Antibody Fv variants against the DUF6894 domain-containing protein of Methylobacterium durans

Target, whose residues carry no prefix: MKTPRYFIDLHDGSGLLRDDEGFELPDEEAARGKLTSILGRVAREFLPDTDQQVFTAAVRDQTGKVILRARLSLEVERTN

Starting Fv, numbered sequentially along its heavy (H:) and light (L:) chains: VH: EVKLQESGPSLVKPSQTLSLTCSVTGDSITREPWSWIRQFPGNRLEYMGFVSSRGRTKYNPSLKSRISITRDTSKNQYYLDLNSVTTEDTAVYYCANQYLSYWGQGTTVTVSS VL: DIELTQSPATLSVTPGNSVSISCRASQSNDLSGPFNLMFWYQQKSHESPRLLIKYVSKLESGIPSRFSGSGSGTDFTLSINSVETEDLAVYFCQQRYNQLSTFGGGTKLEIK

Co-folded model of the target and the binder:
């Protein structure tokens, strides 16, 4: 039984973090879950203390094709 | 390109307050948190704390009652105050961004009578 | 509170040979697998620390490919393949936890 492998690249505000190791995941829906889980964990660490931040991530399949992208952004605006 | 520069006195007497300034150019200090780190004789590094984009602070528990980090956004500067210093506070003091990817050159502070 | 233990404290090597530096964390911070918040720094004499490795294994831009990082859980390694004389420095691991950072005690790399 062969499990597909997916790669998750991350931009955490400090630059591109390429995933050369990857994750063995059963399907694209599992890869979507991993993608959002990684973004959430990074955001928990870096967002609470900023007024402006953008995180992006992408899932690549074994052919190198980007099959999913996600963007998580925060902008806090003072209103008057 | 982001540049950080520490400034302040190089000699402080025991029981006084150590006060340092970090001047930041090439980016606004309101865009991310900014940190203070110190390095003791013998190379040991200690993370001291940060001031966030919103002016919130978080400090190393070992320094909790003695440390204050503040900022002046109009000058694009942030500051370290360390109260009641002893000779054990002798160190090189660095400012840095939240990712610890940009560091100042460091400023040596000696605590001595 | 996370403590980082580096070993060895000092390492002496002939140029061209390879070395490994160990960093062990007192608690796991592996919430994201390959995105563990572990970083490596190089500090040459009279300079500030320089970031080498982000998130365990991600090489910082401009850092030579002879540097690499690996590890998971509580055990992490910085490797230098074919050491060059310019690699004379102290190396530190750093872990981020609850928005504060902890540094290892440092490893001094000496060149024979």
């Amino acid at each position: 039984m062969k499990t597909p492998r997916y790669f998750i690249d991350l931009h955490d505000g400090s630059g591109l973090l390429r995933d050369d190791e990857g994750f063995e995941l059963p399907d694209e829906e599992a890869a979507r879950g991993k993608l959002t889980s990684i973004l959430g964990r990074v955001a928990r660490e870096f967002l609470p203390d900023t007024d402006q931040q953008v995180f992006t991530a992408a899932v690549r399949d074994q052919t190198g094709k980007v099959i999913l992208r996600a963007r998580l952004s925060l902008e806090v605006e003072r209103t008057n | 390109e982001v540049k950080l520069q520490e400034s302040g006195p190089s000699l402080v007497k025991p029981s006084q307050t150590l006060s340092l300034t970090c001047s930041v150019t090439g980016d606004s200090i309101t865009r991310e948190p900014w940190s203070w780190i110190r390095q003791f004789p013998g190379n040991r590094l200690e993370y001291m704390g940060f001031v966030s984009s919103r002016g919130r602070t978080k400090y190393n528990p070992s320094l909790k009652s003695r440390i204050s980090i503040t900022r002046d956004t109009s000058k694009n500067q942030y500051y370290l105050d360390l109260n009641s210093v002893t000779t054990e506070d002798t160190a090189v003091y660095y400012c840095a961004n939240q990712y610890l990817s940009y560091w100042g050159q460091g400023t040596t502070v000696t605590v001595s009578s | 509170d996370i403590e980082l233990t580096q070993s060895p404290a000092t390492l002496s090597v002939t140029p061209g040979n390879s070395v490994s530096i160990s960093c062990r964390a007192s608690q796991s911070n592996d919430l994201s697998g390959p995105f563990n918040l572990m970083f490596w720094y190089q500090q040459k004499s009279h300079e500030s620390p320089r970031l080498l490795i982000k998130y365990v294994s991600k090489l910082e831009s401009g850092i030579p490919s002879r540097f690499s990082g690996s590890g998971s859980g509580t055990d992490f390694t910085l490797s230098i393949n074919s050491v060059e004389t310019e690699d004379l420095a102290v190396y530190f691991c750093q872990q981020r936890y609850n928005q504060l950072s902890t540094f290892g005690g440092g490893t001094k790399l000496e060149i024979k």

All structures and binding outcomes here are computed predictions rather than measurements.

Variant 1. H:Y99R replaces a CDR-H3 tyrosine that hydrogen-bonds to the D12 backbone and lies against D12, G13, S14 and F46. Relative to the starting design, it makes the predicted interaction neither stronger nor weaker. Arginine keeps the hydrogen bond and the contacts with D12 and F46, apparently enough to stand in for the ring. The starting design remains the running best.

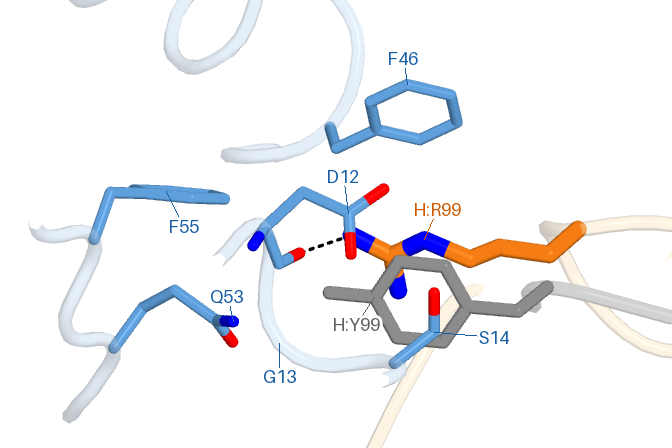
H:Y99R near D12, S14 and F46, with the old side chain gray, the new one orange and target residues blue. These views use one predicted model apiece and draw its polar contacts as dashes; the text goes by what most predictions agree on, which may be fewer bonds.

Variant 2. H:Y99R returns with L:N29D, at a CDR-L1 position without steady target contact, and L:Y97R, at a CDR-L3 position that grazes E45. Under these substitutions, predicted affinity goes up, and all three are carried forward. H:R99 now forms a salt bridge with D12, the L:D29 backbone hydrogen-bonds to R41, and L:R97 stays peripheral. Since H:Y99R alone is neutral, the gain presumably needs at least one light-chain change.

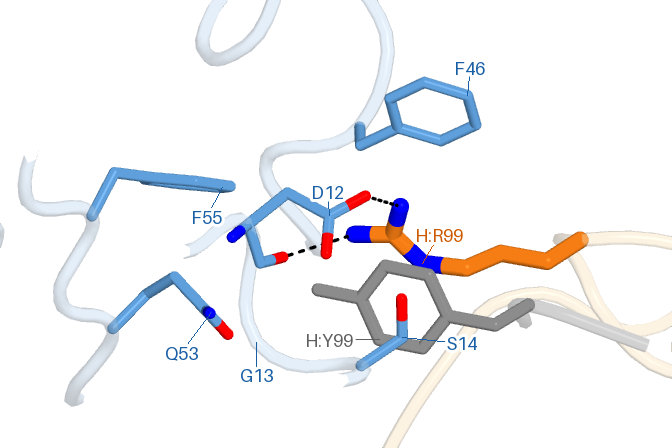
H:Y99R with D12, G13, S14 and F46.

Variant 3. L:Y55L replaces a CDR-L2 tyrosine that hydrogen-bonds to D12 and rests on D12 and L17. In this variant, the modelled interaction is greatly weakened, and the substitution is dropped. No reliable binding geometry emerges. Leucine is shorter and has no hydroxyl, so it probably cannot serve both the acidic and the nonpolar neighbor.

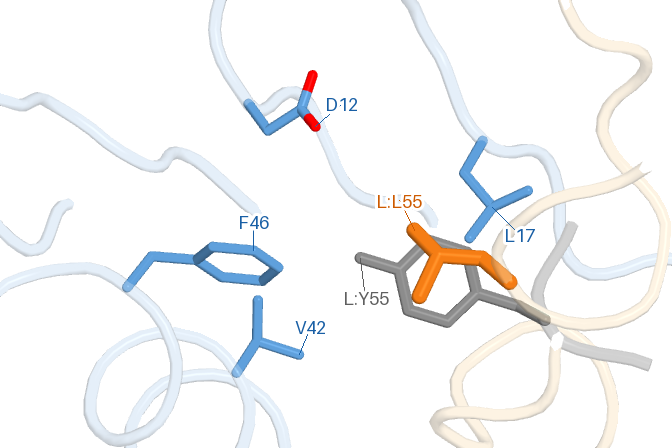
L:Y55L with D12, L17, V42 and F46.

Variant 4. H:R54L removes a CDR-H2 arginine that touches D49 and pairs with D51. In CDR-L1, L:P34K replaces a proline on D19 and F23, and L:L37W a leucine on E45 and F46. Carrying these, the binder is severely impaired in predicted binding, and none is kept. H:L54 touches D51, L:K34 moves to E21 and G22, and L:W37 adds V42, while L:R96 loses its packing on E45. The tryptophan may crowd the helix, but its effect is not isolated.

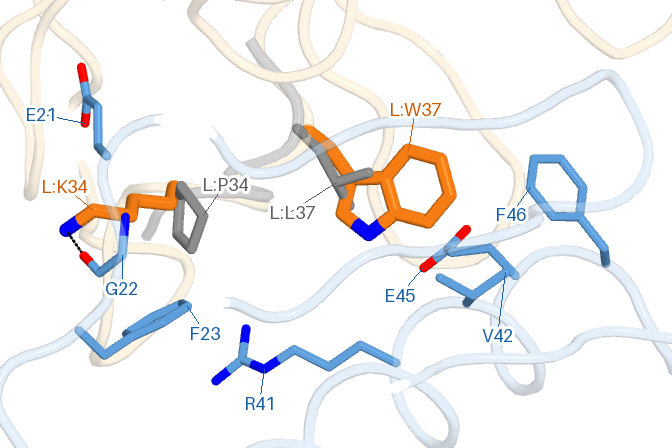
L:L37W and L:P34K with E21, G22, V42, E45 and F46.

Variant 5. H:P33A changes a CDR-H1 proline at the fringe of P48, H:Q98Y a CDR-H3 glutamine on F46, and L:F35H a CDR-L1 phenylalanine among I8, L10, L17 and I38. Relative to the running best, the set makes the predicted interaction stronger, and it is carried forward. H:A33, with the backbone NH that proline lacks, hydrogen-bonds to D49. H:Y98 bonds to the E45 backbone and covers F46, P48 and D49, while H:R99 gains a salt bridge to D49. L:H35 keeps a ring in the nonpolar patch and bonds to the I8 backbone. Any of these could contribute.

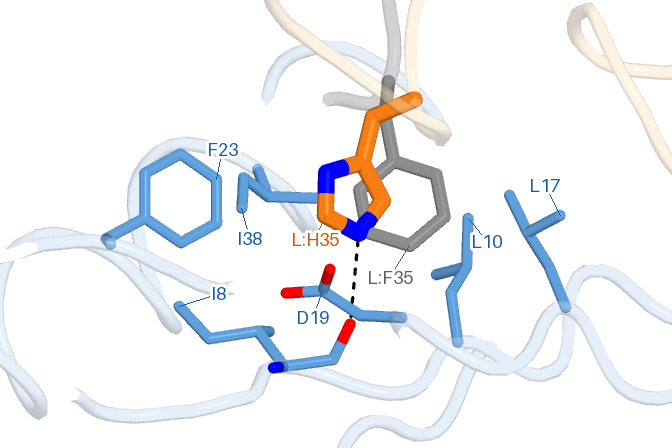
L:F35H with I8, L10, L17, F23 and I38.

Variant 6. H:E32D shortens a CDR-H1 acid close to the like-charged D49, H:S52F enlarges a CDR-H2 serine on P48, and L:L31H replaces a CDR-L1 leucine on I38 and R41. Under these substitutions, computed affinity falls sharply, and they are discarded. H:D32 has no steady contact, L:H31 adds F23, K34 and a hydrogen bond to R41, and H:F52 reaches D49. Meanwhile H:Y98 leaves D49 and H:R54 stops packing on D51, suggesting that added bulk disturbs the fit of this target loop.

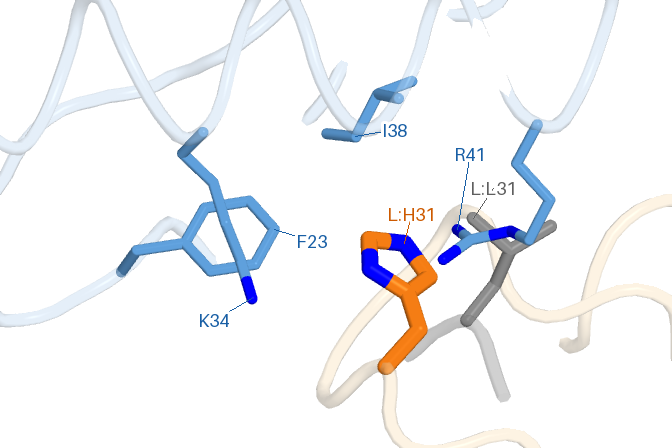
L:L31H with F23, K34, I38 and R41.

Variant 7. H:Y98F removes the hydroxyl from the tyrosine bonded to E45, H:R99K replaces the arginine bridging D12 and D49, and L:D30V changes a CDR-L1 residue whose backbone bonds to R41. In this variant, the predicted interaction is weakened, so the running best stands. All three keep some packing but lose those polar links. Lysine's failure to pair with either acid suggests that arginine's reach and shape matter beyond its charge.

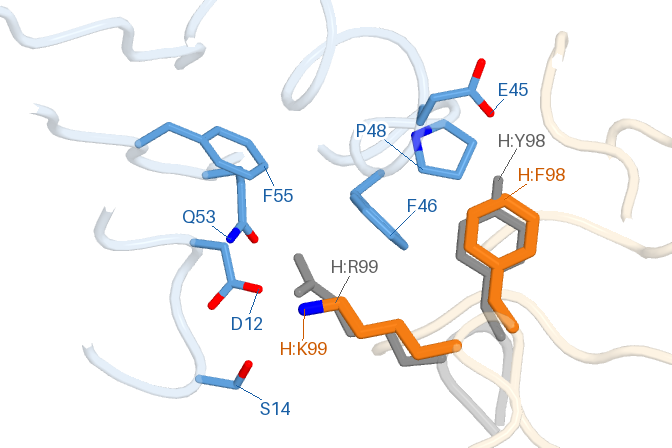
H:R99K and H:Y98F with D12, E45, F46 and P48.

Variant 8. H:A33L and H:S52T enlarge two residues on P48, the first also bonded to D49, while L:L100F changes a CDR-L3 leucine that skims E45. Carrying these, the binder is impaired in modelled binding, and they are set aside. H:L33 loses its bonds to D49, H:T52 shifts onto D49, and L:F100 remains marginal. H:Y98 and H:R99 also lose links to D49, which hints that there is little spare room here.

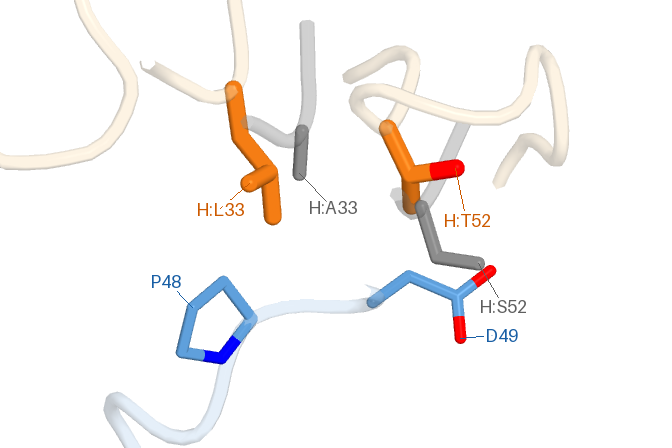
H:A33L and H:S52T with P48 and D49.

Variant 9. H:S52W alone replaces the serine on P48. Relative to the running best, it makes the predicted interaction much weaker, and it is not retained. Tryptophan lies on D49, which gains hydrogen bonds from H:S53 and H:R54 but loses the H:Y98 packing and the H:R99 salt bridge. Enlarging H:S52 seems to divert D49 from CDR-H3, consistent with variants 6 and 8.

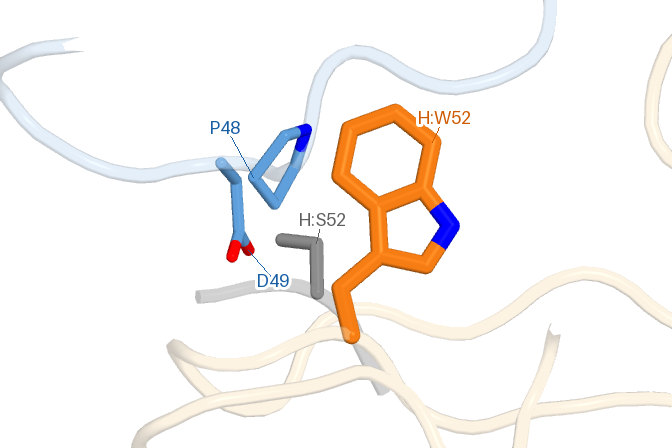
H:S52W with P48 and D49.

Variant 10. H:F50R replaces a CDR-H2 phenylalanine on P48, H:Y98H the tyrosine spanning E45 to D49, and H:R99F the arginine between D12 and D49. Under these substitutions, predicted affinity drops steeply, and none is kept. H:R50 and H:H98 both bond to D49, but the three positions give up P48, the E45 backbone and D12, and H:F99 retains only F46. Extra bonds to one acid apparently cannot replace that wider grip.

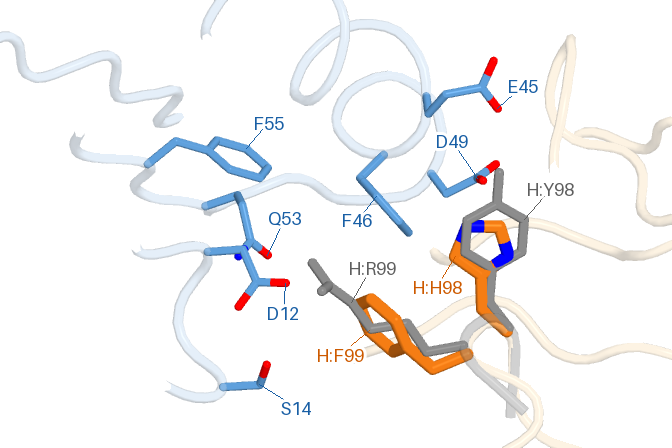
H:R99F and H:Y98H with D12, E45, F46 and D49.

Variant 11. L:Y55L is applied to the current running best, where the tyrosine contacts L10 as well as D12 and L17. In this variant, the computed interaction is greatly weakened, and tyrosine stays. Leucine hardly reaches D12 or L17, H:R99 loses its bond to the D12 backbone, and L:K58 leaves L17. The tyrosine probably supports its neighbors' contacts as well as making its own.

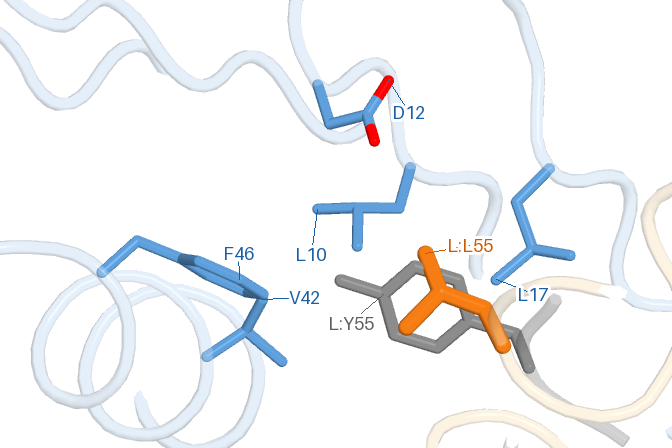
L:Y55L with L10, D12 and L17.

Variant 12. H:S53Y changes a CDR-H2 serine bonded to the P48 backbone, L:P34L the proline on D19, and L:R97L the arginine grazing E45. Carrying these, the binder is essentially unchanged in predicted binding, and the running best stands. H:Y53 keeps the main-chain bond and spreads along P48 to D51, L:L34 meets E21, and L:L97 stays peripheral. These positions may be tolerant, although opposing effects could cancel.

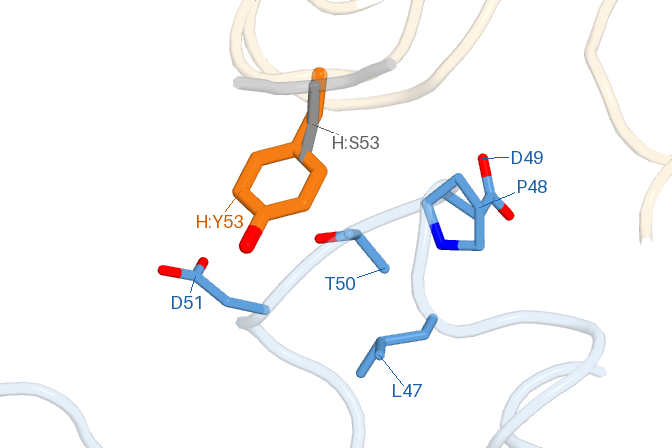
H:S53Y with P48, D49, T50 and D51.

Variant 13. H:R54Y replaces the arginine paired with D51, L:P34T the proline on D19, and L:L100E the leucine skimming E45. Relative to the running best, the set makes the predicted interaction far weaker, and it is dropped. The binder docks differently, with H:Y54 on L10, I38 and V42, L:T34 just reaching Q52, and L:E100 without steady contact. These new contacts do not reveal which substitution upsets the original arrangement.

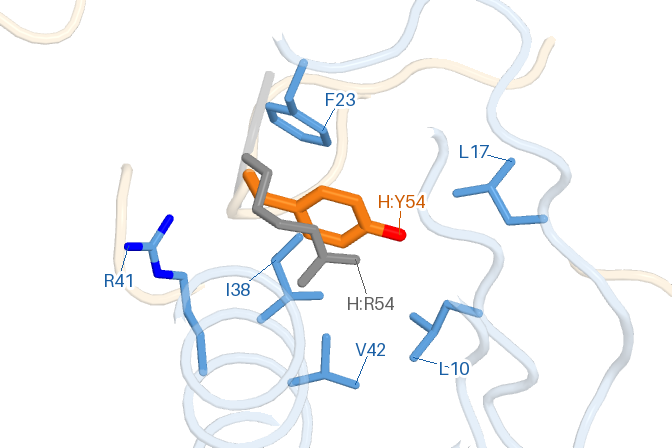
H:R54Y with L10, I38 and V42, the old binder laid onto the new pose.

Variant 14. H:R99V replaces the partner of D12 and D49, L:D30L a residue on R41, and L:Q99H a CDR-L3 glutamine that bonds to R44 and E45 and touches P48. Under these substitutions, expected affinity goes down sharply, and all are discarded. The complex cannot be placed with confidence. Valine can form neither salt bridge, a plausible cause, though the other changes may share responsibility.

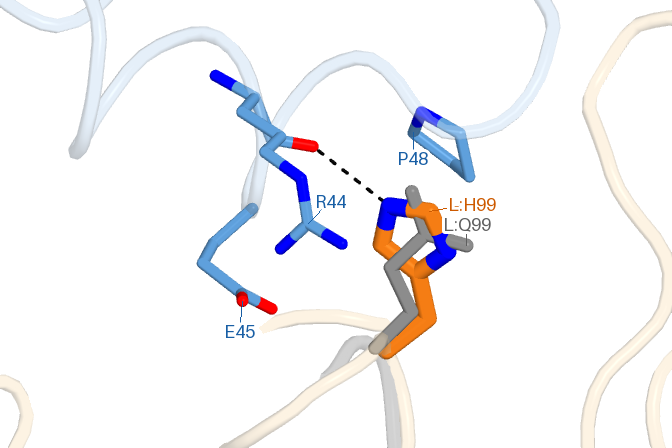
L:Q99H with R44, E45 and P48.

Variant 15. H:A33R replaces the alanine bonded to D49, H:Y98K the tyrosine over F46, P48 and D49, and L:P34Y the proline on D19. In this variant, the predicted interaction is severely weakened, and nothing is carried forward. L:Y34 gains contacts from E21 to F23, but H:R33 makes only glancing ones, H:K98 holds only F46, and H:R99 loses its bridge to D49. Adding positive charge near this acidic loop seems a poor substitute for close fit.

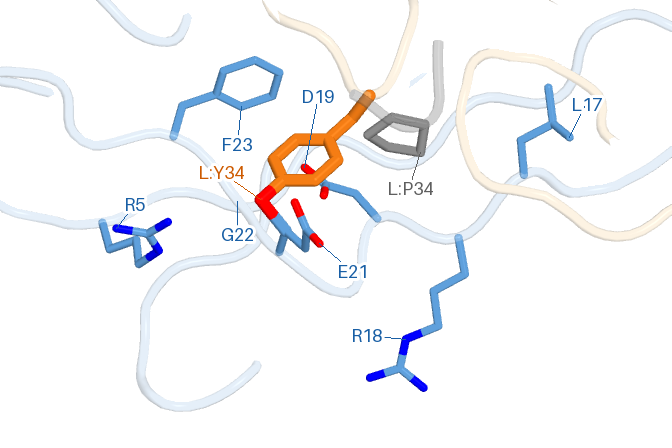
L:P34Y with D19, E21, G22 and F23.

Variant 16. H:F50K replaces the ring on P48, H:R54M the arginine paired with D51, and L:R96F a CDR-L3 arginine that pairs with E45 and touches F46. Carrying these, the binder is impaired in computed binding, so the running best stands. H:K50 pairs with D49 while H:R99 ceases to, and H:Y98 loses its bond to E45. H:M54 and L:F96 pack without salt bridges. Competition for D49 and the lost links to E45 are both possible causes.

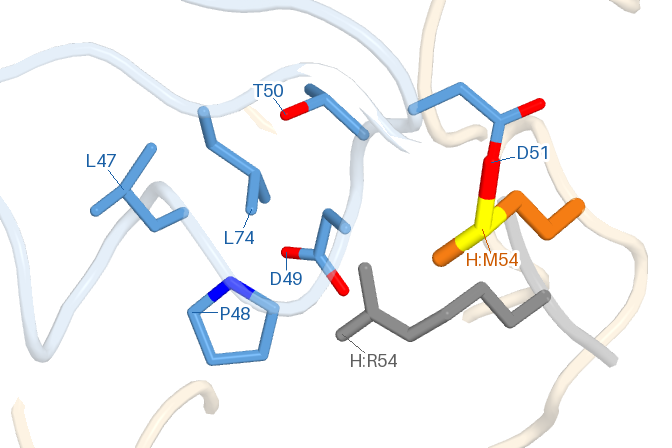
H:R54M with P48, D49, T50 and D51.

Variant 17. H:R54G alone removes the side chain that packs and pairs with D51. Relative to the running best, it makes the predicted interaction stronger, and it is kept. Glycine scarcely meets D51, but H:S53 now hydrogen-bonds to that residue and H:R99 packs on D49. The salt bridge appears dispensable, and glycine may let CDR-H2 settle in a way that the larger replacements, each tried only in combination, do not.

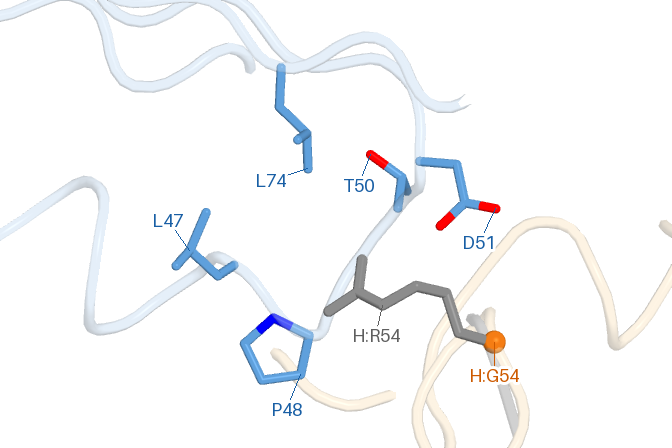
H:R54G with P48, T50 and D51.

Variant 17 is the best design overall, with a confidently modelled interface and much stronger predicted binding than the start. It carries H:P33A, H:R54G, H:Q98Y, H:Y99R, L:N29D, L:F35H and L:Y97R.

Final sequence: VH: EVKLQESGPSLVKPSQTLSLTCSVTGDSITREAWSWIRQFPGNRLEYMGFVSSGGRTKYNPSLKSRISITRDTSKNQYYLDLNSVTTEDTAVYYCANYRLSYWGQGTTVTVSS VL: DIELTQSPATLSVTPGNSVSISCRASQSDDLSGPHNLMFWYQQKSHESPRLLIKYVSKLESGIPSRFSGSGSGTDFTLSINSVETEDLAVYFCQQRRNQLSTFGGGTKLEIK

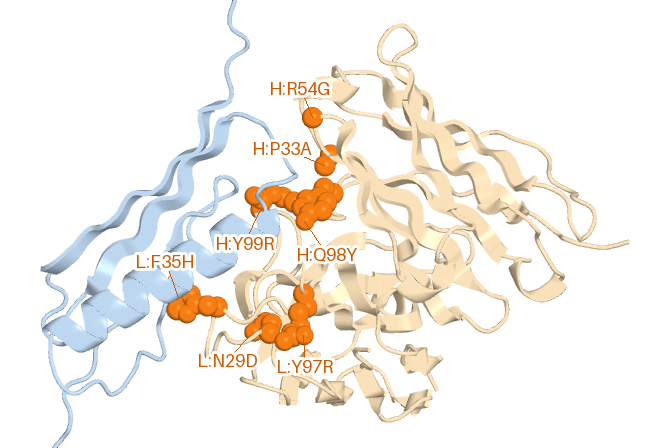
The final complex, with the target pale blue, the binder pale orange and side chains that differ from the start as orange spheres.

The predictions favor a binder that holds D12, the helix around E45 and F46, and the loop from P48 to D51 together. At D12, they favor tyrosine at L:55 and arginine at H:99, which also reaches D49. Along the helix, the preferred designs have tyrosine at H:98, arginine at L:96 and glutamine at L:99 for hydrogen bonding and charge pairing, with leucines at L:31 and L:37 for packing. A ring at L:35 covers the nonpolar patch at I8 and I38. Beside the P48 loop, they keep phenylalanine at H:50 and otherwise favor small residues: alanine at H:33, serine at H:52 and glycine at H:54.

The clearest changes to avoid are leucine at L:55 and bulk at H:52. Combined substitutions also argue, less directly, against enlarging H:33, placing a positive charge at H:50, or stripping the polar groups from H:98 and H:99. New contacts tend to bring no predicted benefit when they displace the existing links to D12, E45 and D49.